User: The site on the thiamine biosynthesis protein ThiS mixes small nonpolar side chains with exposed charges. How can an antibody Fv cover the greasy patches without burying a charge unpaired?

Target: MTTITVNGEPHHSSTQPSVADLVEKILGVRIAPDGTLPDGTTLGIAVAVNSVVIPRADWGHEHLVDEDAVEIVSATQGG

Starting Fv: VH: EVQLQQSGAELVKPGASVKLSCTASGFTITGFLIHWVKQRPEQGLEWIGRIDAKYGLTKYDPKFQGKATITADTSSNSAYLQLSSLTSEDTAVYYCSRLRYRKLEDYWGQGTLVTVSA VL: DIQMTQSPSSLSASLGGKVTITCKASQDILGLAAWYQHKPGKGPRLLIHYGSKLQPGIPSRFSGSGSGRDYSFSISNLEPEDIATYYCLQHDDTWTFGGGTKLEIK

Co-folded model of the target and the binder:
């Protein structure tokens, strides 16, 4: 059982989830370990753990541990 | 001790193919992405692509689609870069690399020189 | 595709001096910028990650800063061993290297 916060709210997981596992759970969608959706596009979000952004490529290999503070942020549209 | 050991230098003819190896020790390749990078003196460093050996996933820079094929063999704990239809533009040093961003762990192989010469 | 525009392409500076190299990303890369040193006959060496974090064992005369699209890398108190080519890298999904900066010390 892993206990973390996501955008300040407590979340519990049965095992040490990867960042990819967490994103699937929070968004309710299936993704590849690198955040790719079934249609081949990428999610418009970023994920930080303890204030460090985790590269999308690493989402399937970066595992969360107790007391990690996760922030999920929407990508900013157009500049 | 983490190491990436690359295969030896290659001298090959135009139109041929070559397959380079990158063998990991001190870690299991299914736990990490393995990246391949091309280095030419006047063009600098270019990312070729990566492999996720755990999930069998590859991604390539568009410039290398059709030129490069990245594979892995988990039983030998190795990744491979195959280059096809070789031309003089493929003469370069090729590196494999593992970067684990959150842990500040950066490892590179020693590089493999490929020389394409008639 | 993310582009990394690195400036300048070459530098010449004196021992003990300071140089600054910049990279501009084509979009916000959220601090996922790294700086590498590359010397002939050796693999690239990571100096700075996450825009500003110094790798263990790298002298503090190397520094990085920046956010969003704009990143800087500096070397102070230049030493002969700093003769190398330096690259920025963005590494969110794919990797993109900047064009490199060849540093000479006169």

Model: Each mutant probes that balance and is compared with the current lead, initially this Fv. All structures and binding outcomes here are computed, and none is measured. Numbering runs sequentially along each chain.

User: Take heavy-chain F32I + Y55V + R102Q with light-chain L30F. F32 grazes target H61, Y55 rests on target P33, and L30 on target V53. R102 touches target V49, E62 and H63 and pairs with D68. Is predicted binding up, down or flat?

Model: Down. I32 still grazes H61, and F30 shifts to target A46 and A75. V55 loses P33, while Q102 contacts target I54 and E62 without a salt bridge. Lost ring packing and charge pairing may both contribute.

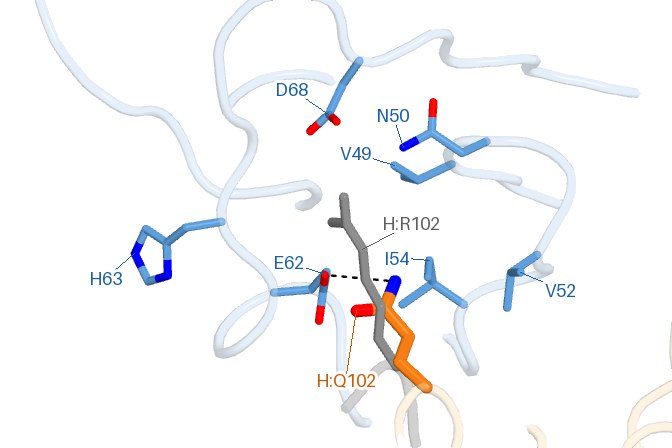
Heavy-chain R102Q near target I54, E62 and D68, with the old side chain gray, the new one orange and target residues blue. Only one of the repeated predictions is pictured each time, with dashes for its possible hydrogen bonds; the text goes by what most predictions agree on, which may be fewer bonds.

User: In heavy-chain R102K + light-chain D92S, the same arginine changes along with D92, which salt-bridges target R56 and hydrogen-bonds the backbone of R56 and A57. Affinity-enhancing, affinity-reducing or neutral?

Model: Affinity-reducing, as modelled. K102 keeps the D68 pairing but leaves E62, S92 only brushes target P55 and R56, and heavy-chain R50 loses its salt bridge to target D34. Losing the aspartate's bonds is a plausible cause.

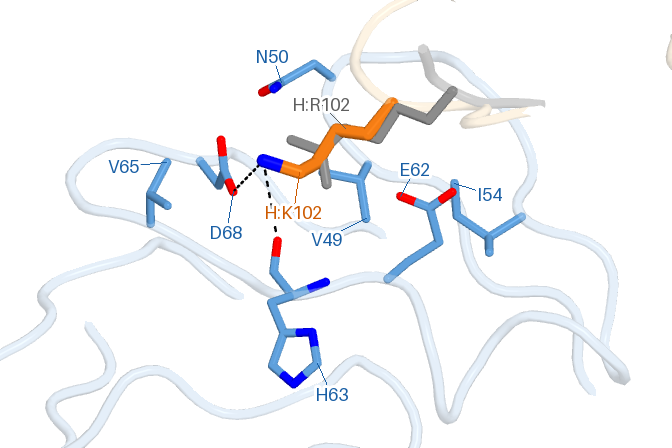
Heavy-chain R102K near target V49, H63 and D68.

User: Heavy-chain L33 lies against target A57, and light-chain L32 against target V53 and P55. Is heavy-chain L33R + light-chain L32E favourable or unfavourable?

Model: Strongly unfavourable in the prediction, with no reliable pose. Both mutations put charge against nonpolar side chains, probably shedding water without compensation.

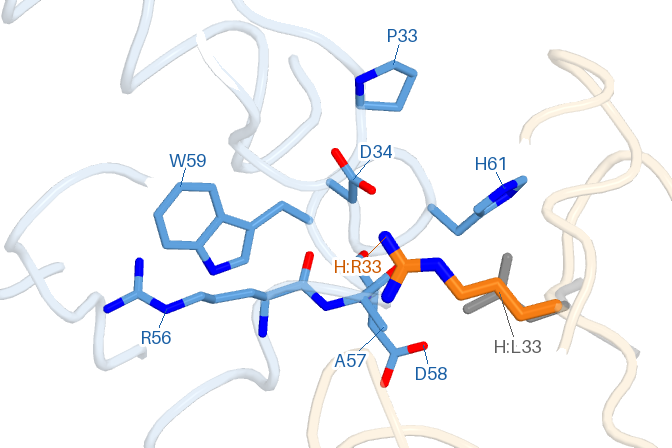
Heavy-chain L33R laid onto the current lead's pose, near target D34, A57 and H61.

User: Heavy-chain F32Y + light-chain L30F changes the residues that graze target H61 and cover target V53, respectively. Up, down or flat?

Model: Predicted binding is up, and this becomes the current lead. Y32 still only grazes H61, while F30 reaches target A46 and A75. A ring may cover those small alanines well, though neither mutation is tested alone.

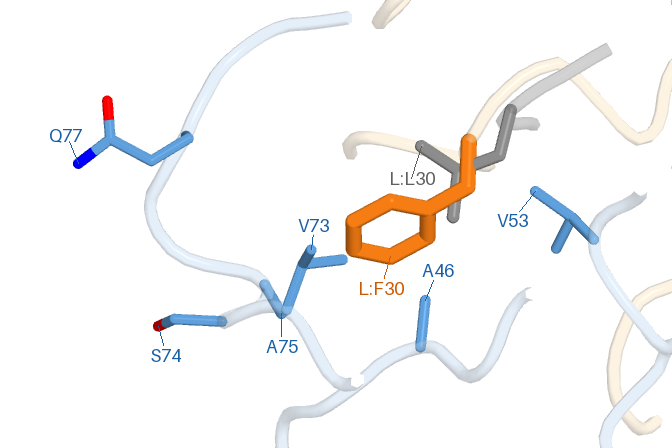
Light-chain L30F near target A46, V53 and A75.

User: How would you classify heavy-chain L57F + light-chain F30K? L57 sits on target P33, and F30 on those alanines.

Model: Strongly affinity-reducing by prediction, and no dependable complex forms. Lysine brings charge to a nonpolar patch, and phenylalanine may be too bulky beside P33.

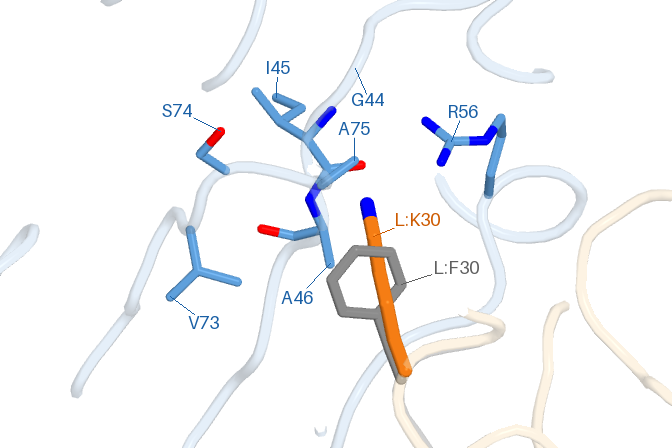
Light-chain F30K laid onto the current lead's pose, near target A46 and A75.

User: Heavy-chain L33 touches target A57, and heavy-chain D52 packs against and hydrogen-bonds target H61. Is L33Y + D52N favourable?

Model: It is predicted to be very unfavourable, and the pose is uncertain. Tyrosine may crowd A57, while asparagine may be a poorer partner for the histidine.

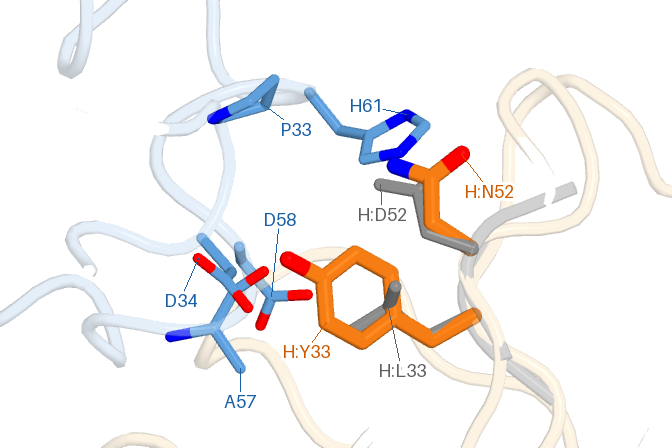
Heavy-chain L33Y + D52N laid onto the current lead's pose, near target A57 and H61.

User: Consider heavy-chain L57I + R102S. L57 touches target P33. In the current lead, R102 lies along target V49, I54 and E62 and salt-bridges E62. Which way does binding go?

Model: Sharply down, in the model. I57 keeps P33, but S102 retains only a hydrogen bond to E62. That points toward the arginine, which offers both a long packing surface and a charge.

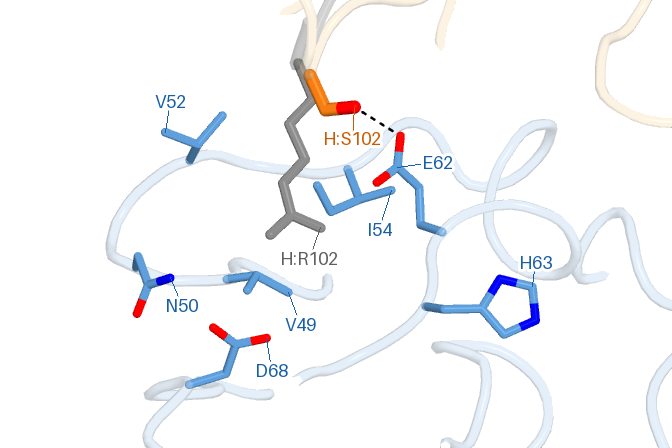
Heavy-chain R102S near target V49, I54 and E62.

User: Classify heavy-chain R100S + R102I with light-chain F30D + Y50I. Both arginines pair with target E62, and F30 covers the target's alanines. Y50 packs on target V52 and V53 and hydrogen-bonds the V53 backbone.

Model: The prediction is heavily affinity-reducing, without a trustworthy pose. Removing both charged partners of E62 and both rings could each hurt, so the blame cannot be divided.

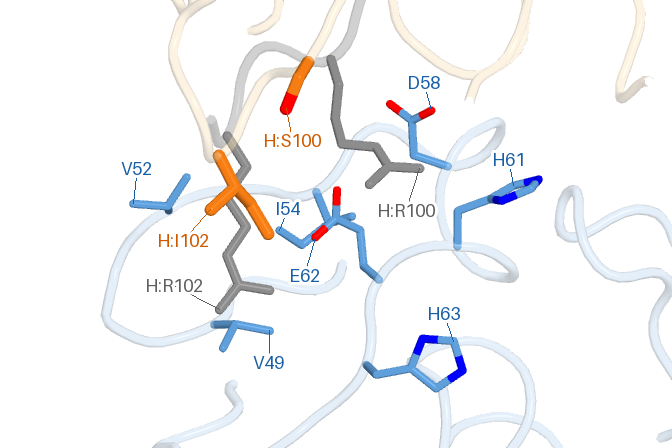
Heavy-chain R100S + R102I laid onto the current lead's pose, near target I54 and E62.

User: Heavy-chain K59 now just brushes target T36, and light-chain L32 covers target V53 and P55. Favourable or unfavourable for heavy-chain K59S + light-chain L32F?

Model: Very unfavourable, as computed, with no settled pose. The ring may not fit where leucine does. K59 may also matter more than it appears, since it pairs with target D34 in the starting design.

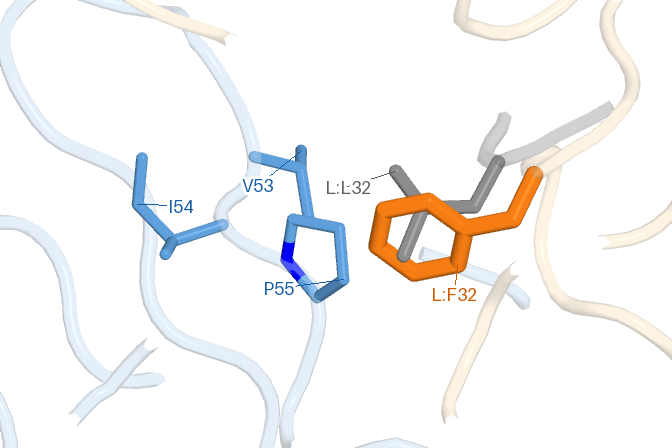
Light-chain L32F near target V53 and P55.

User: Heavy-chain Y32V + light-chain Y50F shrinks the residue grazing target H61 and removes the hydroxyl from the ring on target V52 and V53. Up, down or flat?

Model: Flat in the prediction, so the current lead stays. V32 still grazes H61, and F50 keeps only V52. Heavy-chain L57 gains target D34, while heavy-chain R100 loses its E62 salt bridge. Neither that bridge nor the bond to V53 looks essential.

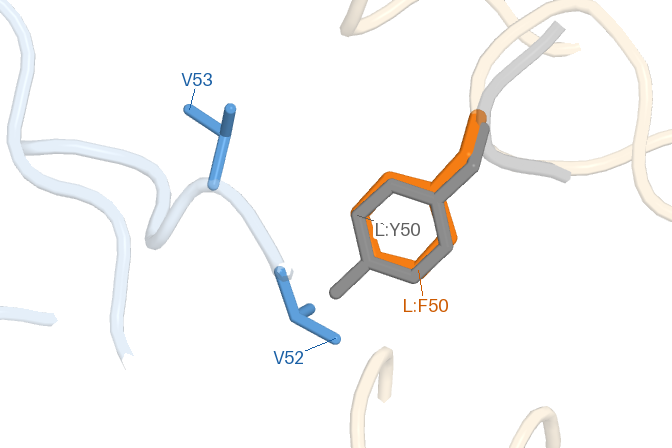
Light-chain Y50F near target V52 and V53.

User: Where does heavy-chain T30N + Y55M with light-chain F30L + D92I fall? T30 skims target H61, Y55 covers target P33, F30 covers target A46 and A75, and D92 holds target R56 and A57.

Model: Its predicted affinity is greatly reduced, and it finds no reliable pose. Isoleucine cannot pair with R56, and both rings are gone. Leucine at light-chain 30 is compatible with the starting pose, so the other mutations seem likelier causes.

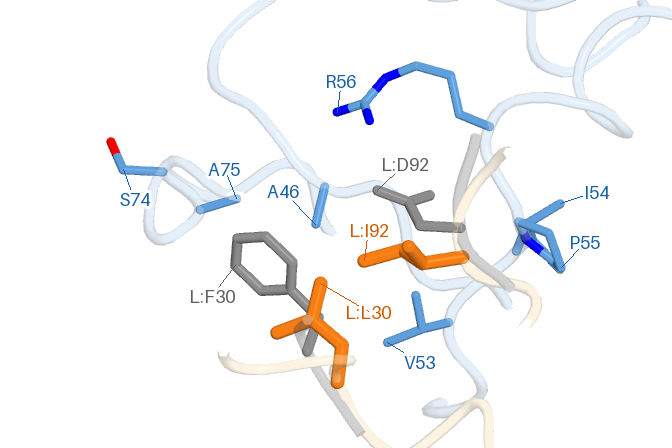
Light-chain F30L + D92I near target A46, R56 and A75.

User: Would heavy-chain L57V + R100G be favourable? L57 rests on target P33, and R100 pairs with target E62.

Model: Unfavourable, by prediction. V57 leaves P33 and only skims target D34, and G100 makes no lasting contact. The R100 bridge also vanishes in the neutral mutant, so lost proline packing or a looser loop may explain more.

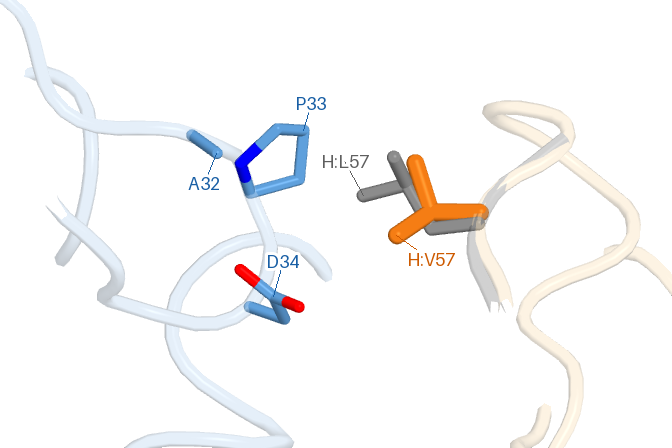
Heavy-chain L57V near target P33 and D34.

User: Heavy-chain L57F + light-chain D92S alters the contact with target P33 and the bonds to target R56 and A57. Up, down or flat?

Model: Far down, as modelled, with no dependable pose. Each mutation also appears in another weakened mutant, so crowding at P33 and an unpaired R56 both remain suspects.

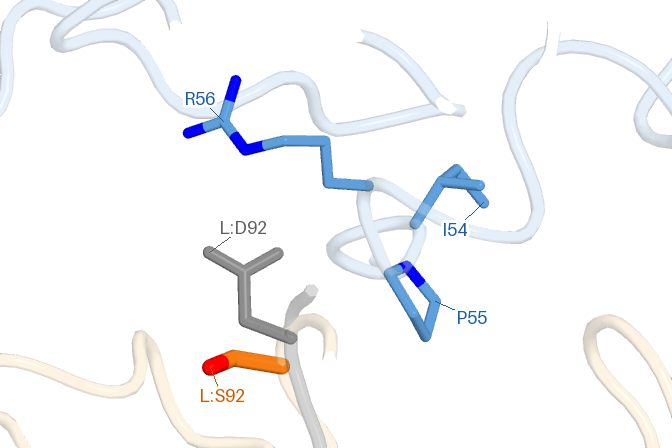
Light-chain D92S near target P55 and R56.

User: Classify heavy-chain Y55W + light-chain H91I. Y55 sits on target P33, and H91 hardly reaches target P55.

Model: Affinity-enhancing in the model, making it the current lead. W55 spans target P33, G60 and H61, and I91 packs against P55. Light-chain F30 adds target V53, though light-chain D92 loses a backbone bond to target R56. Broader nonpolar coverage of the prolines probably helps.

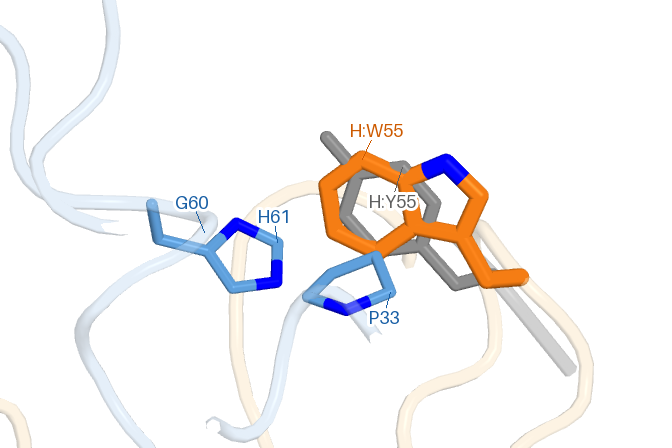
Heavy-chain Y55W near target P33, G60 and H61.

User: Take heavy-chain L33I + W55Y + L104G with light-chain Q55L. L33 touches target A57, W55 spans target P33, G60 and H61, and L104 and Q55 make no lasting contact. Favourable or unfavourable?

Model: Predicted favourable, and it becomes the current lead. I33 packs against H61, and the restored Y55 covers P33 and G60 and hydrogen-bonds the G60 backbone. Heavy-chain R102 trades target V49 for V52. The fit around G60 and H61 may improve. G104 and L55 stay off the target, so contacts cannot explain any part they play.

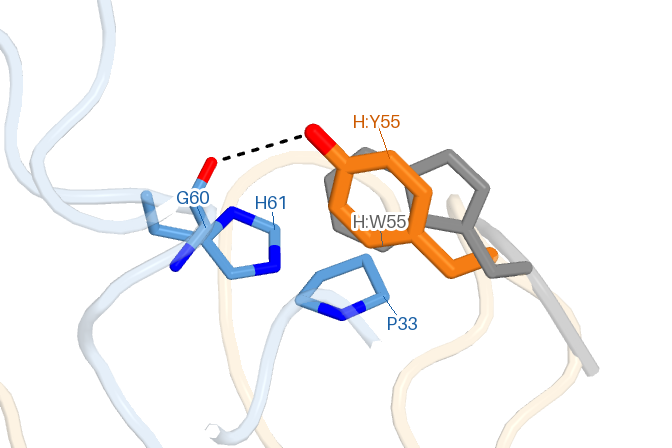
Heavy-chain W55Y near target P33, G60 and H61.

User: Heavy-chain K59 now salt-bridges target D34 and hydrogen-bonds target T36. Light-chain Y50 covers target V52 and V53 and bonds to the V53 backbone. Up, down or flat for heavy-chain K59H + light-chain Y50W?

Model: Predicted binding is steeply down. H59 loses both partners, and W50 keeps only V52. Phenylalanine gives up the same V53 contacts in the neutral mutant, which suggests the lost lysine or tryptophan's bulk is responsible.

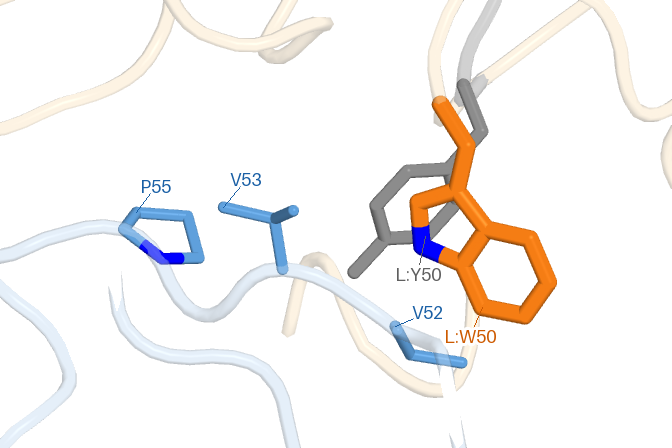
Light-chain Y50W near target V52, V53 and P55.

User: Which design is best overall?

Model: The current lead, carrying heavy-chain F32Y + L33I + L104G and light-chain L30F + Q55L + H91I. It is predicted to bind far better than the start, with a confidently modelled interface.

Final Fv: VH: EVQLQQSGAELVKPGASVKLSCTASGFTITGYIIHWVKQRPEQGLEWIGRIDAKYGLTKYDPKFQGKATITADTSSNSAYLQLSSLTSEDTAVYYCSRLRYRKGEDYWGQGTLVTVSA VL: DIQMTQSPSSLSASLGGKVTITCKASQDIFGLAAWYQHKPGKGPRLLIHYGSKLLPGIPSRFSGSGSGRDYSFSISNLEPEDIATYYCLQIDDTWTFGGGTKLEIK

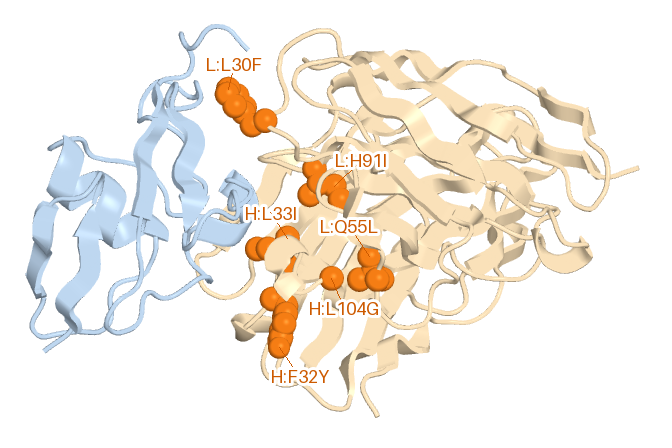
The final complex, with the target pale blue, the binder pale orange and side chains that differ from the start as orange spheres.

User: What does this target want from a binder?

Model: The predictions favour close nonpolar packing flanked by paired charges. On the light chain, that means a ring at 30 over target A46 and A75, aliphatic residues at 32 and 91 against target P55, tyrosine or phenylalanine at 50 on target V52, and aspartate at 92 for target R56.

On the heavy chain, they favour an aromatic at 55 and leucine at 57 around target P33, with I33 and D52 against target H61. R50 and K59 pair with target D34, and the long R102 packs on target V52 and I54 while pairing with E62.

They disfavour charges on the nonpolar patches, shortening heavy-chain 59 or 102, and bulkier rings at heavy-chain 33 and 57 or light-chain 32 and 50. These preferences are inferences, because every mutant combines mutations.